A phenylalanine in a loop of the target, a DUF1788 domain-containing protein from Bacteroidota, lay where CDR1 and CDR3 of a 119-residue nanobody converged. To one side, CDR2 met a largely hydrophobic helical surface; to the other, CDR3 ran alongside a short strand. All structures described here were computed, and every effect on binding is a prediction drawn from them rather than a measurement.

Target sequence: MTITQLYEQLANKDFQDPTTGNLYFPAYMYMYDPEQEYQIQAEIQNIRDRLYRPNSYLNVLVIDIFQEFLSFLKGNNFGKKTKYEFFLEQETIKPEKVDESLKRDANSDRFINYLHTRIQEHFSVSGDFEVGYVLVHGFGAIFPYLRASKFLNNFEKYISSRYKIILFYPGEAKEHYNLFGLLNDENLYRAIKLLN

Starting nanobody, numbered sequentially along the chain: QVQLVESGGGLVQAGGSLRLSCAASGSIYVAIRMGWYRQAPGKQRELVATINLLGFTNYADSVKGRFTISRDNAKNTVYLQMNSLKPEDTAVYYCRHDVYYGDEELSYWGQGTQVTVSS

A model of the two together, with the target as the first chain:
């Protein structure tokens, strides 16, 4: 599936309809070549703009999860310093501890709830839309602190019928327990591959 | 694909300065970490400096205070400003970029650039 074919899929009214059987899947993954990262980021913005236009009139939020993580770290204090400033100071002294702390923060309920709040605020202000999209990218940049499979597992409890979430994943998803093993139970059907 | 090309090496007198740069050709990816390594004749390759996307830097003790690493993400380029050079800094300097690919970290290496510091 090309990026143009992805746009056509998202613009399709049958795909948007939450009431048809196999169309209840709220979460999807689009895989792309990491060597095209900046091209893909530009095309995600183009998809949002095209879906927002009066003919499609869909509510779309684009999230750069790495930039959101930076904002989260800069928005939280550790004494007199932001967490970002504290980690920047400590990484030259205790790099392993900083690495562990960054992984813990990226996987924390606080960060996941921060993202959920951002999404809720976006759709609250929009008011009139019944269904929307959340397009998440930046998993290459946030590696190794947060893997896309772990994000989906942590975030699933917040996903609502008000939107579908599309994860833009650099490279190919392997058959790892990180993606499908965590979805081995009743949640296995919440994420499906959009690639051919 | 991806080729890393170093430049800025050469011959310099002790106490002098050089600025190395390293750019990826033909590709626009996000490097999660960029770095410089060096190898003197008969020695193992050693870390000189790294910088990640958060701006966190790491330096070998032998170069702290004399070398500064920086990066330009728009150009996929890493720099090493080397000041107060000493003869023991003589080595081939290699550039490295680390990239997230699927669930793995991949590394790209440059061919190296010679730095020679004469006394």
């Amino acid at each position: 599936m090309t990026i143009t074919q992805l746009y056509e899929q998202l613009a399709n009214k049958d795909f948007q309809d939450p009431t048809t059987g196999n169309l209840y899947f709220p979460a999807y993954m689009y895989m792309y070549d990491p060597e095209q990262e900046y091209q893909i980021q530009a095309e995600i913005q183009n998809i949002r703009d095209r879906l927002y236009r009066p003919n499609s009139y869909l509510n779309v939020l684009v999230i750069d999860i790495f930039q959101e993580f930076l904002s989260f770290l800069k928005g939280n204090n550790f004494g007199k310093k932001t967490k970002y400033e504290f980690f920047l100071e400590q990484e030259t002294i205790k790099p392993e501890k900083v690495d562990e702390s960054l992984k813990r923060d990226a996987n924390s309920d606080r960060f996941i709830n921060y993202l959920h709040t951002r999404i809720q605020e976006h759709f609250s202000v929009s008011g009139d839309f019944e269904v929307g999209y959340v397009l998440v990218h930046g998993f290459g940049a946030i590696f190794p602190y947060l893997r896309a499979s772990k994000f989906l597992n942590n975030f699933e409890k917040y996903i609502s019928s008000r939107y579908k979430i599309i994860l833009f994943y650099p490279g190919e998803a392997k058959e790892h327990y990180n993606l499908f093993g965590l979805l081995n139970d009743e949640n296995l059907y919440r994420a499906i591959k959009l690639l051919n | 694909q991806v080729q890393l090309v170093e430049s800025g090496g050469g011959l310099v007198q002790a106490g002098g300065s050089l600025r190395l740069s390293c750019a990826a050709s033909g590709s626009i990816y996000v490097a999660i970490r960029m770095g410089w390594y060096r190898q003197a004749p008969g020695k193992q390759r050693e870390l000189v400096a790294t910088i990640n996307l958060l701006g966190f830097t790491n330096y070998a003790d032998s170069v702290k205070g004399r070398f500064t690493i920086s990066r330009d993400n728009a150009k996929n380029t890493v720099y090493l400003q080397m000041n107060s050079l000493k003869p023991e800094d003589t080595a081939v300097y290699y550039c490295r970029h680390d990239v997230y690919y699927g669930d793995e970290e991949l590394s790209y290496w440059g061919q190296g650039t010679q730095v020679t510091v004469s006394s």

Each variant was compared with the template, meaning the best design up to that point, initially the starting nanobody.

The first variant carried F56P in CDR2, where the binder's phenylalanine had packed against target F87, L88, E91, V98 and L102. Modelling indicated a weaker interface. No reliable pose emerged, plausibly because proline cannot cover this helical surface and also constrains the loop.

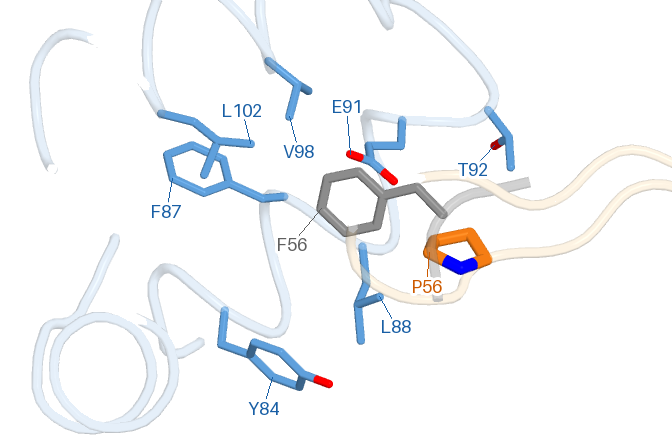
F56P beside target F87, L88, E91, V98 and L102, with the old side chain gray, the new one orange and target residues blue. Dashes in these pictures mark polar contacts in a single prediction; some don't hold up in repeat predictions, and the text doesn't count them.

Y100M replaced a CDR3 tyrosine that had rested on target F139, G140, F143 and P170. The prediction was, in short, far better, and this variant became the template. Methionine kept G140, F143 and P170 and reached Y169, although F139 dropped away. A flexible, nonpolar chain may fit here more easily than a rigid phenol. Elsewhere, binder S27 replaced I28 against target Y38, and binder L54 lost target L70.

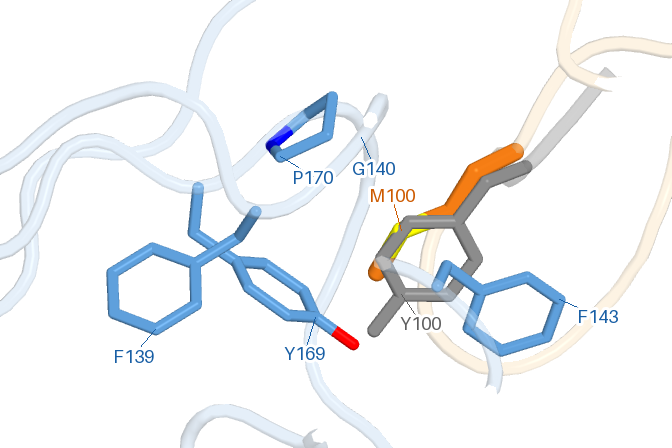
Y100M among target F139, G140, F143, Y169 and P170.

S27D and F56I were combined, altering the CDR1 serine on target Y38 and the phenylalanine on the helical surface. They left a much weaker predicted binder, with no dependable pose. Aspartate added charge near the target's acidic E35 and E37, while isoleucine offered less reach than a ring, but their effects could not be separated.

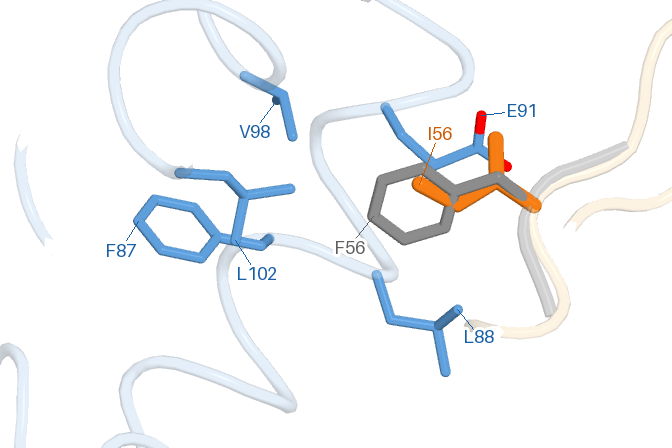
F56I, laid onto the template's pose, with target F87, L88, E91, V98 and L102.

L53S and N58R both lay in CDR2. The leucine had packed on target F66 and A141, whereas the asparagine had no stable partner. Together they strengthened the computed interaction and were carried forward. S53 stayed against F66 and hydrogen-bonded to the backbone of A141. R58 packed on target E91 and P95 and formed salt bridges with E91 and D99, suiting the acidic rim of the helical surface. Binder F56 also gained target Y84, I28 regained Y38, and S27 shifted to E35. Neither mutation could be credited alone.

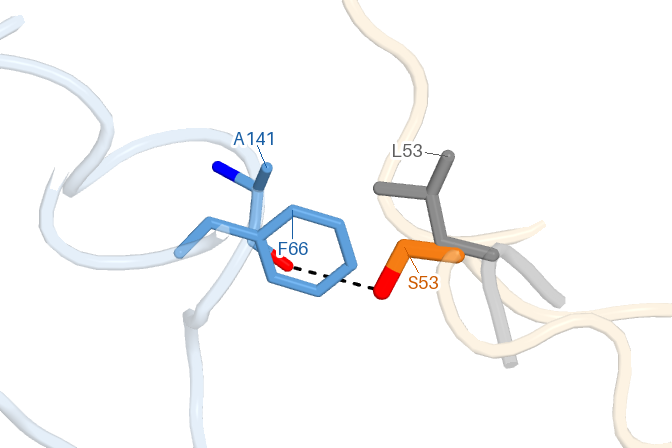
L53S next to target F66 and A141.

F56K put a charged chain in place of the ring, whose contacts now included target Y84. Its effect was to reduce predicted binding sharply. Lysine formed salt bridges with target E91 and D99 and still touched V98, but gave up Y84, F87, L88 and L102, and binder L54 lost its backbone hydrogen bond to Y84. Charge pairing apparently could not replace hydrophobic burial.

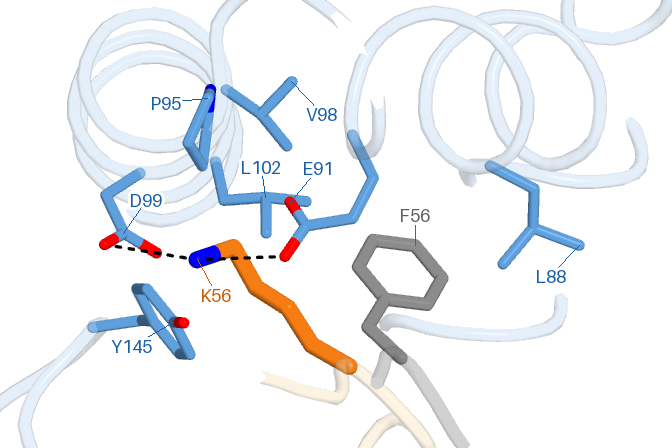
F56K with target L88, E91, P95, V98, D99 and L102.

F56S exchanged the same ring, spanning the surface from target Y84 to L102, for a small polar group. The direction of predicted binding was steeply downward. Serine touched only target E91, the L54 hydrogen bond was again lost, and binder D103 came close to the like-charged target E175. The ring therefore seemed both to fill the surface and to position its neighbour.

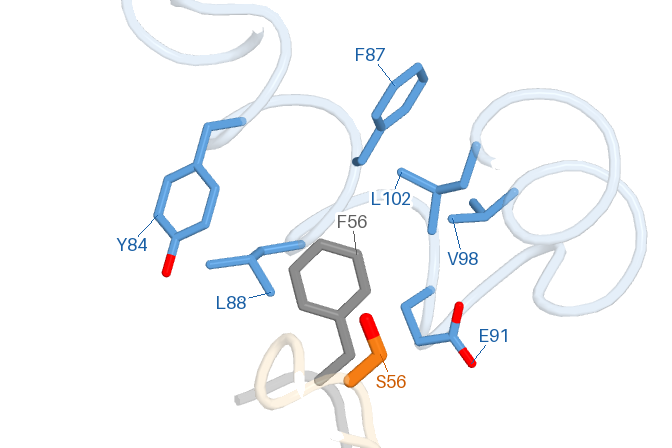
F56S facing target Y84, F87, L88, E91, V98 and L102.

L54R altered that neighbour, which had packed on target F66 and L102 while its backbone bonded to Y84. The model indicated a greatly weakened interface and could not place the binder with confidence. A long, charged side chain was probably hard to accommodate among these nonpolar residues.

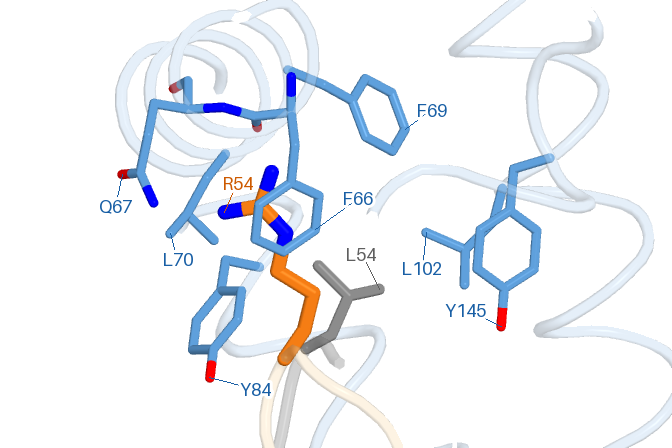
L54R, laid onto the template's pose, among target F66, L70, Y84, L102 and Y145.

N52L and D103L removed polar side chains from CDR2 and CDR3. In the template, N52 hydrogen-bonded to target Y145, while D103 hydrogen-bonded to target R147 and Y169 and formed a salt bridge with R147. The computed verdict was far worse, and no settled pose was found. Leucine can make none of those side-chain bonds, though which loss mattered more remained unresolved.

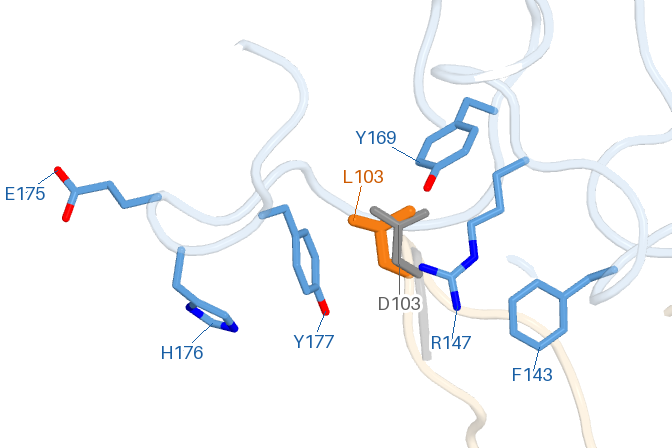
D103L near target F143, R147 and Y169.

R58N and M100Y restored two starting residues, removing the arginine paired with target E91 and D99 and the methionine lying against F139, G140, F143, Y169 and P170. This left a far poorer binder in the model, without a credible pose. Since the variant differed from the starting nanobody only by L53S, the serine appeared insufficient without at least one of the other gains.

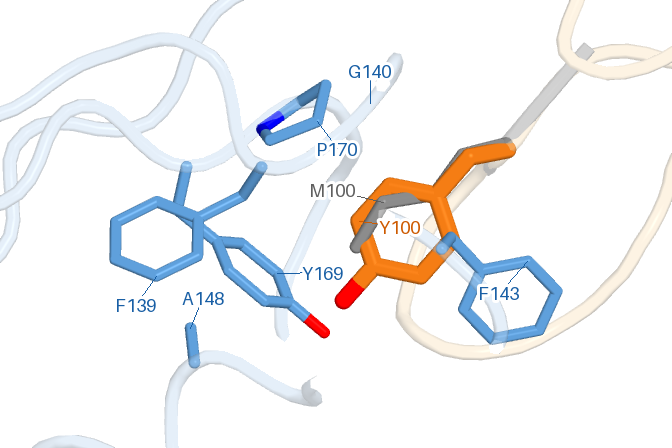
M100Y with target F139, G140, F143, Y169 and P170.

S53E and R58I changed the serine bonded to the backbone of target A141 and the arginine on the acidic rim. The pair markedly weakened the predicted interaction. E53 packed on F66 and A141 without the hydrogen bond, and I58 made no lasting contact. The lost salt bridges and a carboxylate in nonpolar surroundings could each have contributed.

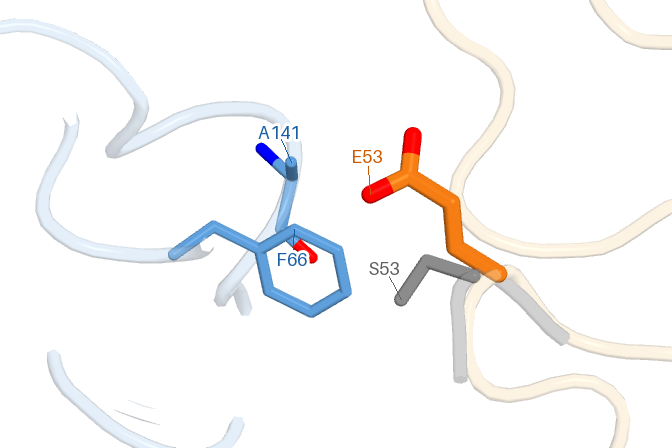
S53E against target F66 and A141.

S27H enlarged the CDR1 serine resting on target E35. It left predicted binding essentially as it was, and the template was retained. Histidine only grazed E35, consistent with a peripheral position that contributed little.

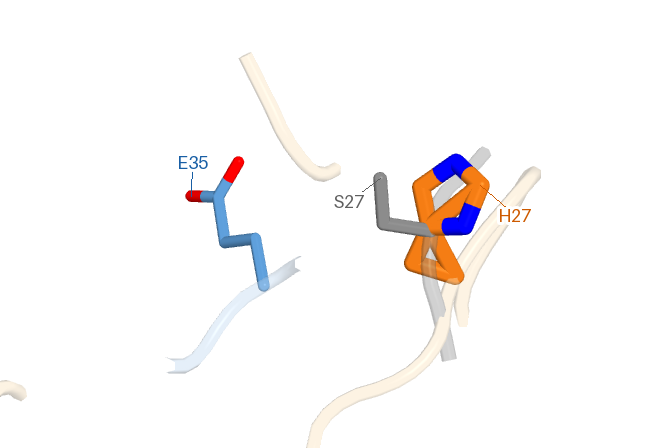
S27H beside target E35.

F56N and G102D altered the ring on the helical surface and a CDR3 glycine whose backbone hydrogen-bonded to target Y169 and P170. Computed binding moved strongly downward, and the pose became uncertain. Asparagine probably shared the shortcomings of the other replacements for F56, so the cost of aspartate could not be judged.

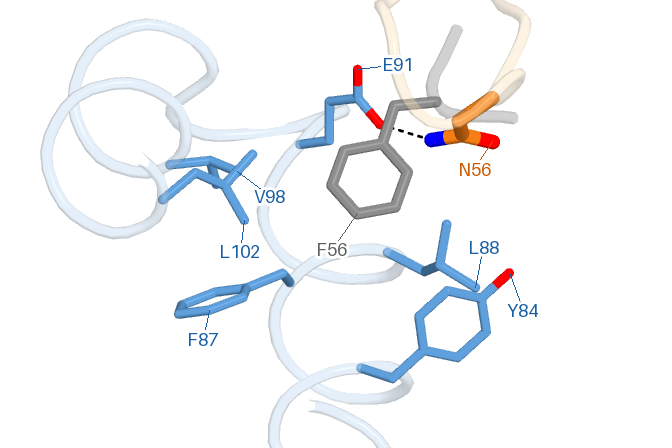
F56N with target Y84, F87, L88, E91, V98 and L102.

I32V and R58K were conservative mutations, of a CDR1 isoleucine on target F143 and of the arginine bridging target E91 and D99. Modelling pointed to a weaker interface. Valine still touched F143 and binder T57 gained a backbone hydrogen bond to E91, but lysine held no steady contact. Arginine's broad guanidinium group may bridge the acids better, although the shorter valine could also have played a part.

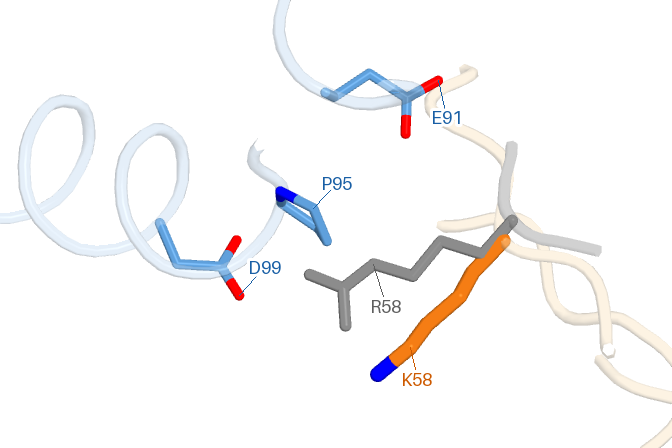
R58K near target E91, P95 and D99.

G102R added a side chain to the glycine bonded to target Y169 and P170. In a word, the prediction was worse. Arginine kept the backbone bond with P170 and packed on target G171 and E172, but lost the bond to Y169. Glycine's conformational freedom may be what let the loop make both.

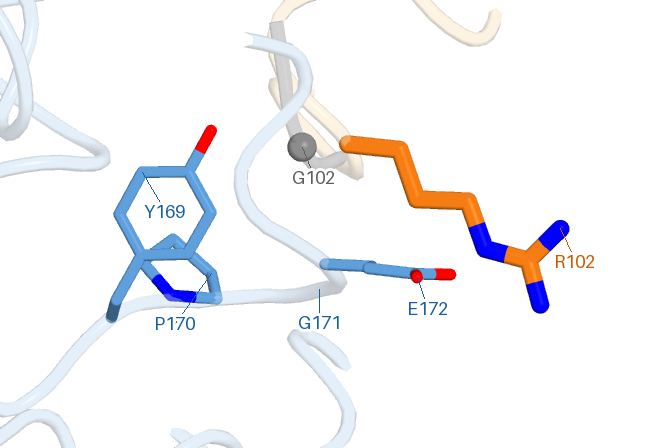
G102R alongside target Y169, P170, G171 and E172.

I32F placed a ring where the binder's isoleucine had touched target F143. It yielded a stronger predicted binder and became the template. Phenylalanine kept F143 and extended to P144, probably because a flat ring packs well against both aromatic and proline rings. The gain came despite the loss of binder S27's contact with target E35 and N52's hydrogen bond to Y145.

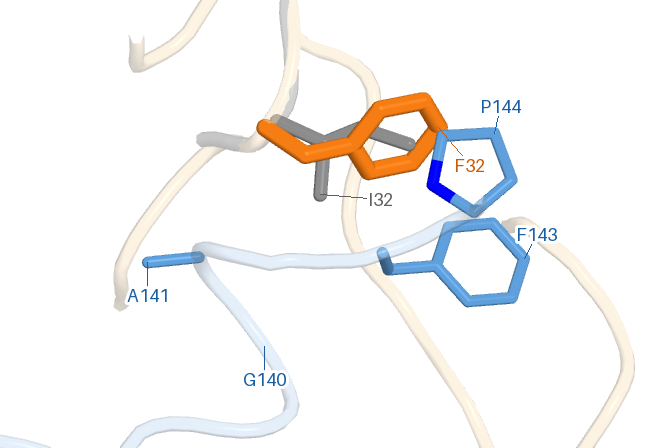
I32F with target G140, A141, F143 and P144.

This variant was the best overall. It carried I32F, L53S, N58R and Y100M, had a confidently modelled interface, and was predicted to bind far better than the starting nanobody.

Final sequence: QVQLVESGGGLVQAGGSLRLSCAASGSIYVAFRMGWYRQAPGKQRELVATINSLGFTRYADSVKGRFTISRDNAKNTVYLQMNSLKPEDTAVYYCRHDVMYGDEELSYWGQGTQVTVSS

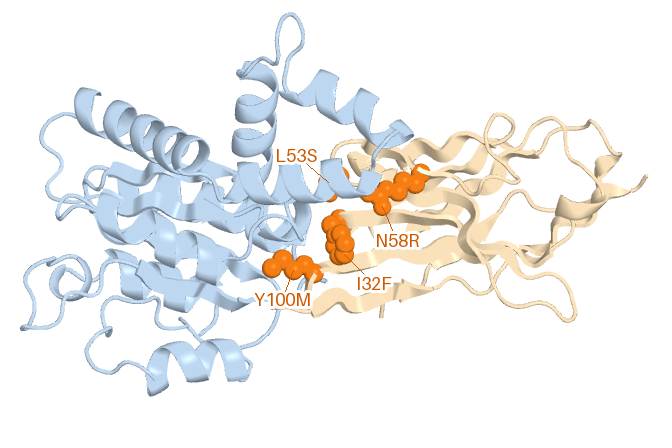
The final complex, with the target pale blue, the binder pale orange and side chains that differ from the start shown as orange spheres.

Taken together, the predictions favored hydrophobic packing bordered by specific polar bonds. On the target's helical surface, they favored binder F56 over Y84, F87, L88, V98 and L102, with L54 against F66. Around target F143, they preferred an aromatic ring at binder position 32 and a flexible methionine at 100. With less certainty, since these positions changed only in pairs, they favored arginine at 58 for target E91 and D99, an accompanying serine at 53 for the A141 backbone, and aspartate at 103 for R147 and Y169. Glycine was preferred at 102, beside the target strand, while position 27 tolerated histidine. The predictions argued against proline, small polar or charged residues at 56, arginine at 54, and bulk at 102, even where the replacement made new contacts.